Client: How does an antibody grip a site that mixes greasy side chains, charged arginines and bare backbone? The target is a gamma-butyrobetaine hydroxylase-like domain-containing protein from Ferrovibrio sp.

The target sequence: MLLAMAAAAVQPDFSGADAPDEIILGDDGRRLELRFPDDAGLAVDADTLRAACRCAWCTKAKVEGAFPGGFSGLRITQIRPIGTYAVNLHFSDGHDRGVFPWSYLRQIAAPGG

The starting antibody Fv: VH: EVQLVESGGGLVQPGGSLRLSCAASGFDVDDYFIHWVRQAPGKGLEWVGWILASFGDTDYADSVKGRFTISADTSKNTAYLQMNSLRAEDTAVYYCAREHQGLDYWGQGTLVTVSS VL: DIQMTQSPSSLSASVGDRVTITCRASQDIKNWLAWYQQKPGKAPKLLIYSASSLQSGVPSRFSGSGSGTDFTLTISSLQPEDFATYYCQQSYSFPLTFGQGTKVEIK

Folding the sequences together gives this model.
Amino acid sequence: MLLAMAAAAVQPDFSGADAPDEIILGDDGRRLELRFPDDAGLAVDADTLRAACRCAWCTKAKVEGAFPGGFSGLRITQIRPIGTYAVNLHFSDGHDRGVFPWSYLRQIAAPGG
Amino acid sequence: EVQLVESGGGLVQPGGSLRLSCAASGFDVDDYFIHWVRQAPGKGLEWVGWILASFGDTDYADSVKGRFTISADTSKNTAYLQMNSLRAEDTAVYYCAREHQGLDYWGQGTLVTVSS
Amino acid sequence: DIQMTQSPSSLSASVGDRVTITCRASQDIKNWLAWYQQKPGKAPKLLIYSASSLQSGVPSRFSGSGSGTDFTLTISSLQPEDFATYYCQQSYSFPLTFGQGTKVEIK
Repeated sequence: MLLAMAAAAVQPDFSGADAPDEIILGDDGRRLELRFPDDAGLAVDADTLRAACRCAWCTKAKVEGAFPGGFSGLRITQIRPIGTYAVNLHFSDGHDRGVFPWSYLRQIAAPGG
Repeated sequence: EVQLVESGGGLVQPGGSLRLSCAASGFDVDDYFIHWVRQAPGKGLEWVGWILASFGDTDYADSVKGRFTISADTSKNTAYLQMNSLRAEDTAVYYCAREHQGLDYWGQGTLVTVSS
Repeated sequence: DIQMTQSPSSLSASVGDRVTITCRASQDIKNWLAWYQQKPGKAPKLLIYSASSLQSGVPSRFSGSGSGTDFTLTISSLQPEDFATYYCQQSYSFPLTFGQGTKVEIK
């Protein structure tokens, strides 16, 4: 499954050429939909994105064995752009610290990782 | 409250080395791009580089590549700028800044003087 | 690299004047443009992000406009505390680049 493998090896690609053409919140915020210039549309569940968060709190929780085994029914409540190279995502569980570079989002969404 | 404090500036001879610190409070340094920006006396602002500590990645301006290294120690909530092979043109006030929407918080700056 | 060119390099103005500073990018940067104010001996302060969005705590006399390659910072009625140097900065792509600055002086 893409989720677990995507988190550890991704290096951000901060080229503006890799930014998506469209970012849409689908299914009432439960799905992030992306369209890149070089790809067909990609989609990722909010639950999958939440599990892939690499912020300080999530990293600590994973190291200490306290990270939840999964998430269910989450919604993305806000998307905050960081230049043209990343987004910060806010989730319905109140978690708002995650930074998601475009290359990381593409890796999370890719079949088979 | 969000705050950044630079330290470690001083006088150094050409070819020397110096490490600057950027201590953050009020936020986790891992959660933001942290930038270094410098300003030579009487001159404008020049971007030096950034770190995104949660991904362990950095980038640098061509003028400093190979000589400067940006790192972070998340346990101290601090970013660092290691400067090697210093030249006179590196003389500047060095700022660290957090990126949220734009560079919204800056430290007070620390002066580095490279002179014989 | 994206070059940012500000005009003018300096200007003199009186309290109450409308001041306009322009910034031109060497390529299309959409709306990824910020404006900063810097007073002597102090760090820069963010005024405007995303070309036209006013940063929290910044007085409403400051406004930004433009997209693509041509951008403008306007101070609608200059106040004594506005004498400073102003910089534009693009965040479209690395390396991040700043304009050379515009010094606003009291006449």

Consultant: Nonpolar surface generally wants covering, while buried polar groups need partners. Every structure and effect on binding here is calculated, not measured. H: and L: mark the binder's heavy and light chains, each numbered sequentially; unprefixed residues are the target's.

Client: The first trial is W to M at position L:32, where the ring rests on P81, G83 and T84. Does it sacrifice binding strength?

Consultant: Yes, predicted strength is sacrificed. Methionine keeps only T84, probably covering too little in this pose. The start remains the running best.

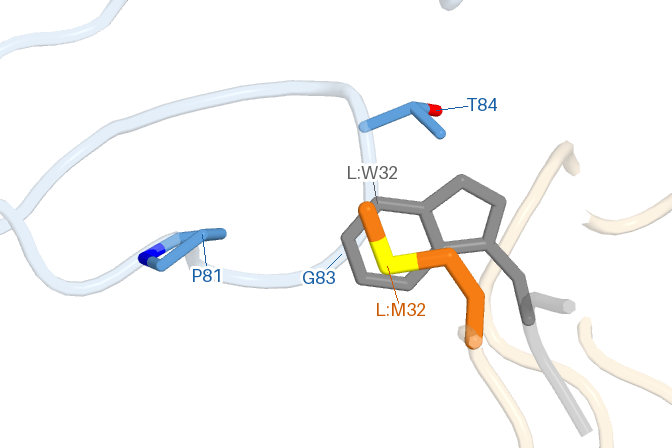
W to M at L:32 beside P81, G83 and T84, with the old side chain gray, the new orange and the target blue. Dashes in these pictures mark polar contacts in a single prediction; the description keeps to bonds found in a majority of the models.

Client: Should I expect L to S at position L:96, which grazes Y85, to boost binding?

Consultant: No, expect a decline. Serine has no lasting target contact; perhaps leucine supports the neighboring loops.

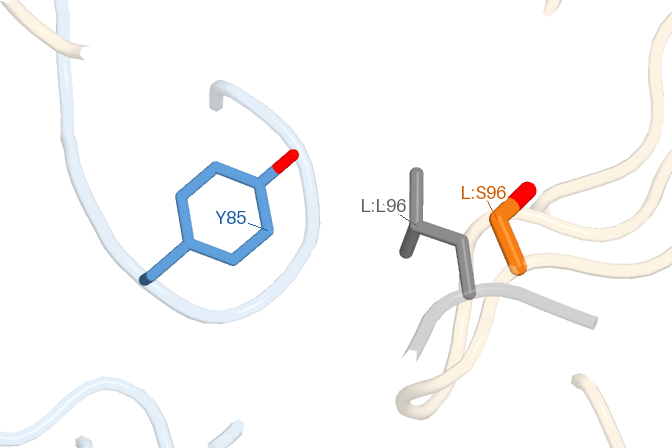
L to S at L:96, with Y85.

Client: Next come D to I at position H:31, D to V at H:57 and F to M at L:94. H:D31 touches C55, hydrogen-bonds to A56's backbone and pairs with R97; H:D57 brushes F14; L:F94 contacts Y85. Claim: this variant and the running best bind about equally. True or false?

Consultant: False; it is predicted to bind better and becomes the running best. H:I31 meets R97 and V99, H:V57 covers F14, and L:M94 keeps Y85. H:D30 takes over the bonds to A56 and R97. Adding nonpolar cover while retaining that salt bridge may help, but no single change can be credited.

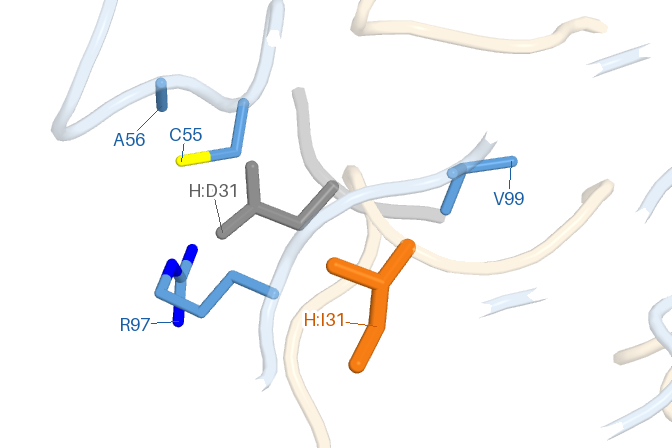
D to I at H:31, with C55, A56, R97 and V99.

Client: H:F55 lies against P12, R54, P101 and Y104. Would F to D at position H:55 hurt the grip?

Consultant: Yes, modelled binding weakens. Aspartate only skims F14, R54 and V99. This largely nonpolar patch seems to favor a ring over a charge, despite the arginine.

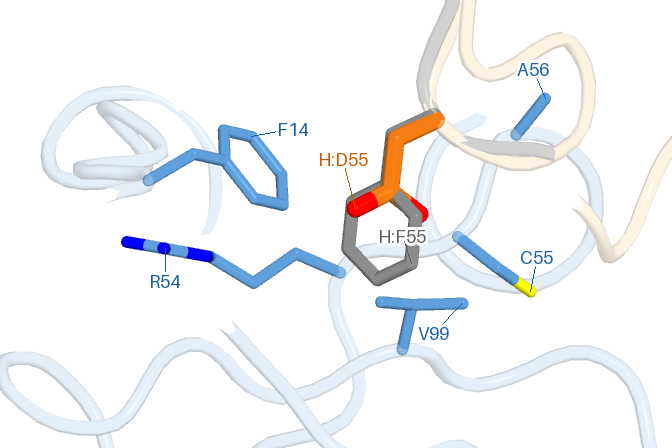
F to D at H:55, with F14, R54, C55, A56 and V99, the old binder overlaid on the new pose.

Client: L:Y92 hydrogen-bonds to the backbone of S15, G16 and A17 and leans on the latter two. Does Y to N at position L:92 weaken binding?

Consultant: No, predicted binding looks unaffected. Only the backbone-to-backbone bond with G16 survives, suggesting the ring is dispensable. Tyrosine stays in the running best.

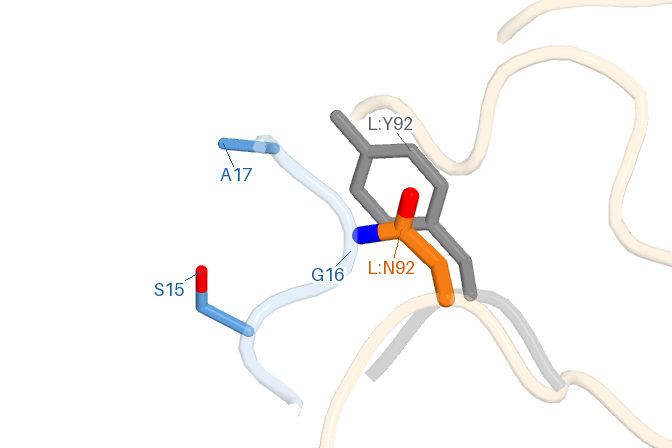
Y to N at L:92, with S15, G16 and A17.

Client: Does F to P at position H:33, which contacts F14, I82 and Y85, sacrifice strength?

Consultant: No, computed strength improves, and the change is kept. Proline touches only I82, but H:D30 settles against C55 and A56, and H:I31 reaches N88. A smaller, stiffer residue may seat this CDR-H1 loop better.

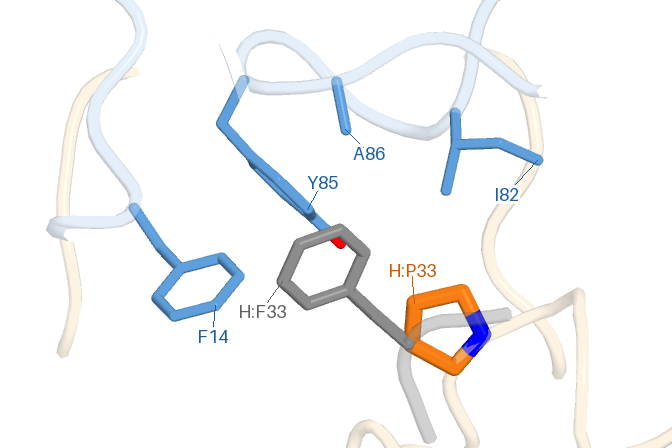
F to P at H:33, with F14, I82, Y85 and A86.

Client: L:S91 makes a backbone hydrogen bond with T84. Should I expect S to T at position L:91 to boost binding?

Consultant: No, expect no change. The bond persists, presumably indifferent to an extra methyl group. Serine stays.

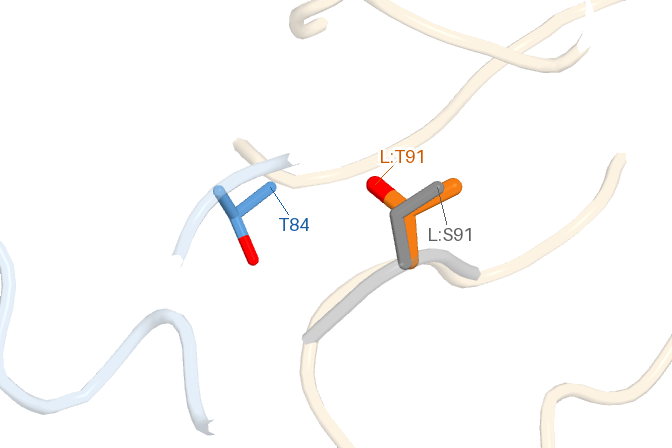
S to T at L:91, with T84.

Client: Now Y to M at position L:92, where tyrosine bonds to S15 and G16 through backbone and covers G16 and A17. Claim: it binds about as well as the running best. True or false?

Consultant: False; predicted binding is better, so methionine is carried forward. It loses the S15 bond and keeps the rest. A flexible nonpolar chain might fit these small residues more comfortably, though the contacts alone don't explain the gain.

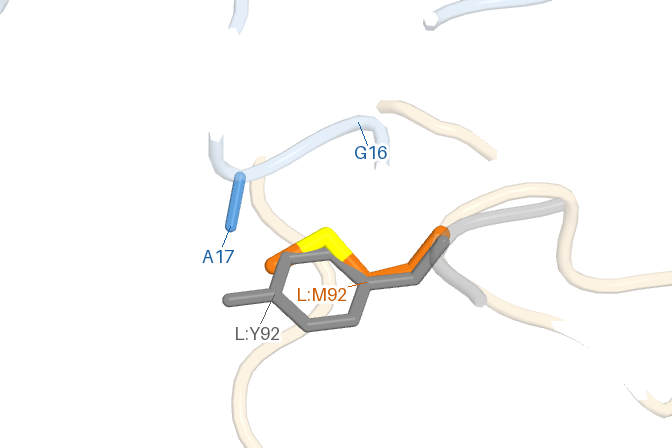
Y to M at L:92, with G16 and A17.

Client: On this new background, would S to T at position L:91, still bonded to T84, hurt the grip?

Consultant: No, binding should hold steady in the model. The backbone bond again survives, and serine is retained.

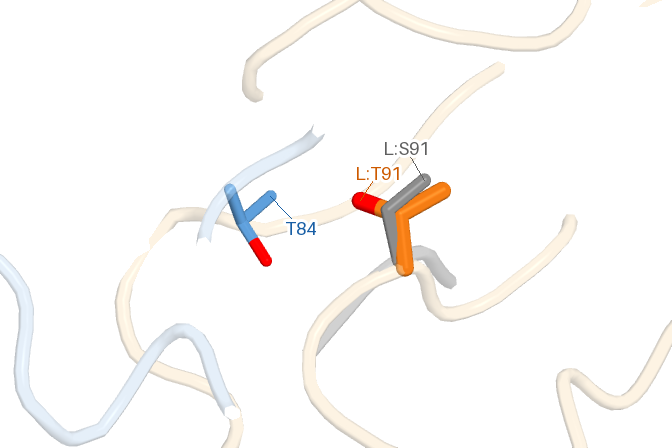
S to T at L:91, beside T84.

Client: L:W32 now covers G16 and T84 and hydrogen-bonds to G16's backbone. Does W to M at position L:32 weaken binding here?

Consultant: No, computed binding looks unaffected. Methionine loses the bond but covers both residues, and H:F55 gains a backbone bond with Q11. Unlike before, it preserves tryptophan's packing, which may explain the difference. Tryptophan stays.

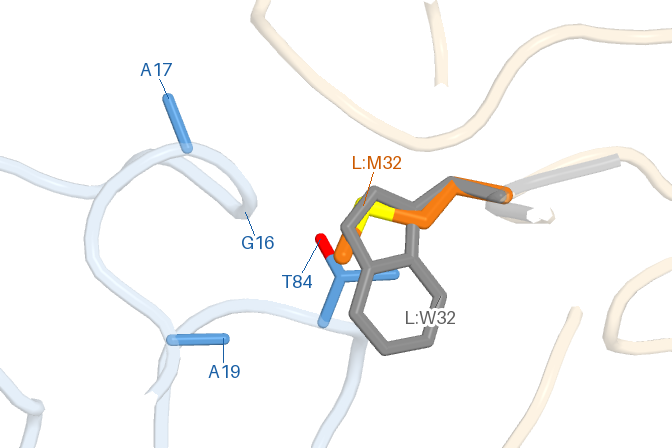
W to M at L:32, with G16, A17, A19 and T84.

Client: H:D28 forms a salt bridge with R97. Does D to E at position H:28 sacrifice strength?

Consultant: No, predicted strength is preserved. Glutamate keeps the bridge and also lies along R97, so either acid seems adequate. The running best stands.

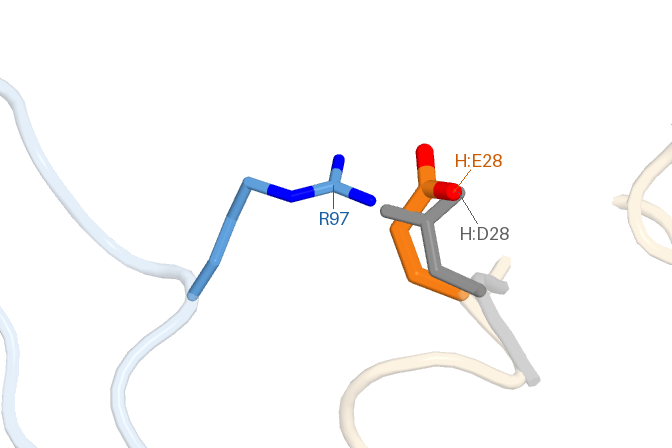
D to E at H:28, with R97.

Client: H:D30 touches C55 and A56, bonds to A56's backbone and pairs with R97. Should I expect D to I at position H:30 to boost binding?

Consultant: No, a decline is expected. Isoleucine merely rests against R97. Losing both polar interactions is the likely cost.

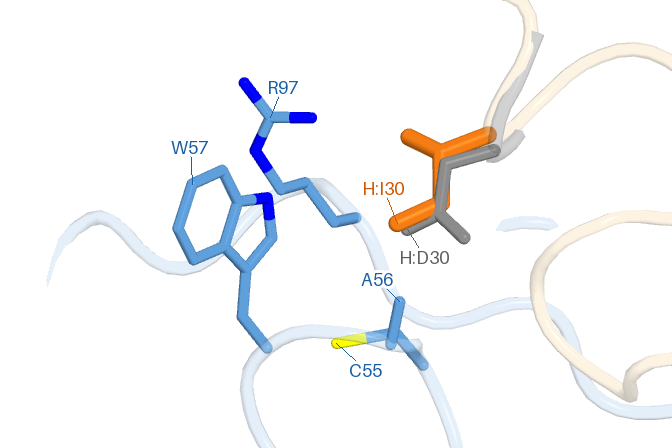
D to I at H:30, with C55, A56, W57 and R97.

Client: Take I to P at position H:31, L to S at H:52 and F to L at H:55. The first contacts N88 and R97, the second F14, and the third P12, R54, V99, P101 and Y104. Claim: binding stays about equal. True or false?

Consultant: False; predicted binding is worse. Proline only grazes its neighbors, serine loses steady contact, and leucine reaches F14, V99 and P101 but not P12, R54 or Y104. Thinner packing is a plausible cause, though the changes can't be separated.

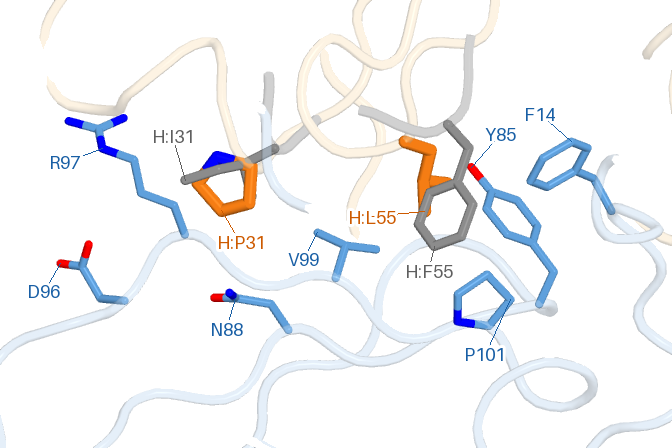
F to L at H:55 and I to P at H:31, with F14, Y85, N88, D96, R97, V99 and P101.

Client: Consider E to D at position H:99, H to F at H:100 and W to L at L:32. H:E99 touches G83 and Y85, hydrogen-bonding to Y85; H:H100 bonds to the backbone of P81 and G83; L:W32 covers G16 and T84, bonding to G16. Would these hurt the grip?

Consultant: Yes, modelled binding weakens sharply. Aspartate keeps the Y85 bond but loses its packing. Phenylalanine keeps the G83 bond but only leans on P81, and leucine packs without bonding to G16. Unpartnered target backbone may contribute, but no one change can be blamed.

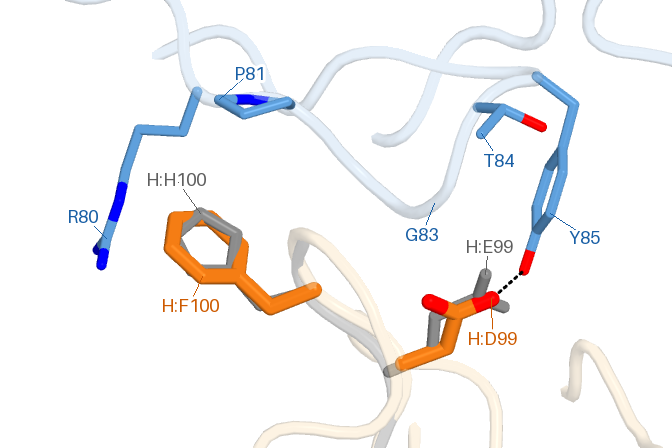
H to F at H:100 and E to D at H:99, with R80, P81, G83, T84 and Y85.

Client: Does W to Q at position L:32, that same contact with G16 and T84, weaken binding?

Consultant: Yes, the prediction says it does. Glutamine keeps both packing and hydrogen bond, so the contacts don't explain it. Since methionine is tolerated on this background, nonpolar bulk may matter more than the bond.

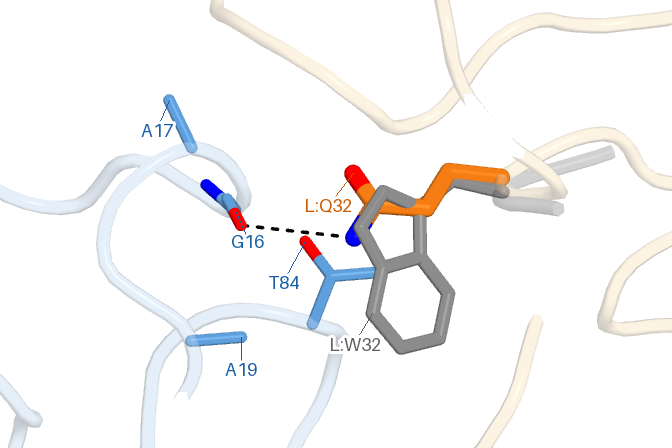
W to Q at L:32, with G16, A17, A19 and T84.

Client: Does S to D at position L:91, with its backbone bond to T84, sacrifice strength?

Consultant: No, predicted strength is preserved. Aspartate keeps the bond and nestles against T84, again suggesting that the backbone does the work. Serine stays.

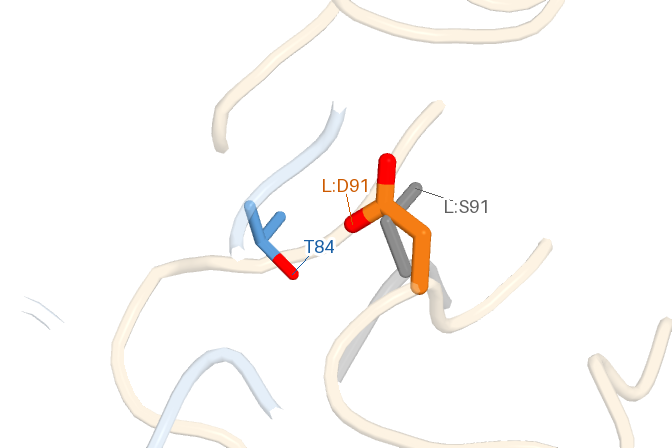
S to D at L:91, with T84.

Client: Which design is best overall?

Consultant: The one carrying H:I31, H:P33, H:V57, L:M92 and L:M94, predicted to bind far better than the start.

Its sequence: VH: EVQLVESGGGLVQPGGSLRLSCAASGFDVDIYPIHWVRQAPGKGLEWVGWILASFGVTDYADSVKGRFTISADTSKNTAYLQMNSLRAEDTAVYYCAREHQGLDYWGQGTLVTVSS VL: DIQMTQSPSSLSASVGDRVTITCRASQDIKNWLAWYQQKPGKAPKLLIYSASSLQSGVPSRFSGSGSGTDFTLTISSLQPEDFATYYCQQSMSMPLTFGQGTKVEIK

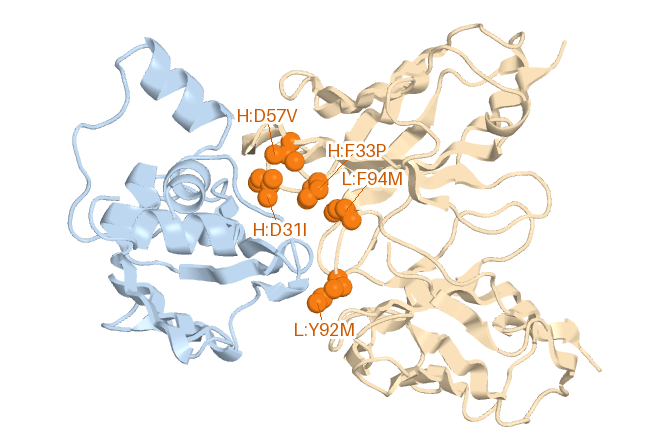
The whole final complex, target pale blue and binder pale orange, with side chains that differ from the start as orange spheres.

Client: What does this target want from a binder?

Consultant: The predictions favor an aromatic ring at H:55 against P101 and Y104, aspartate at H:30 for A56 and R97, and proline at H:33 beside I82. Along G16, A17 and T84, they favor methionine at L:92 and tryptophan or, depending on the pose, methionine at L:32. Nonpolar H:31, H:52 and H:57, and hydrogen-bonding H:E99 and H:H100, are supported only by grouped changes. H:28 accepts either acid, and L:91 serine, threonine or aspartate. The predictions disfavor aspartate at H:55, isoleucine at H:30, glutamine at L:32 and serine at L:96.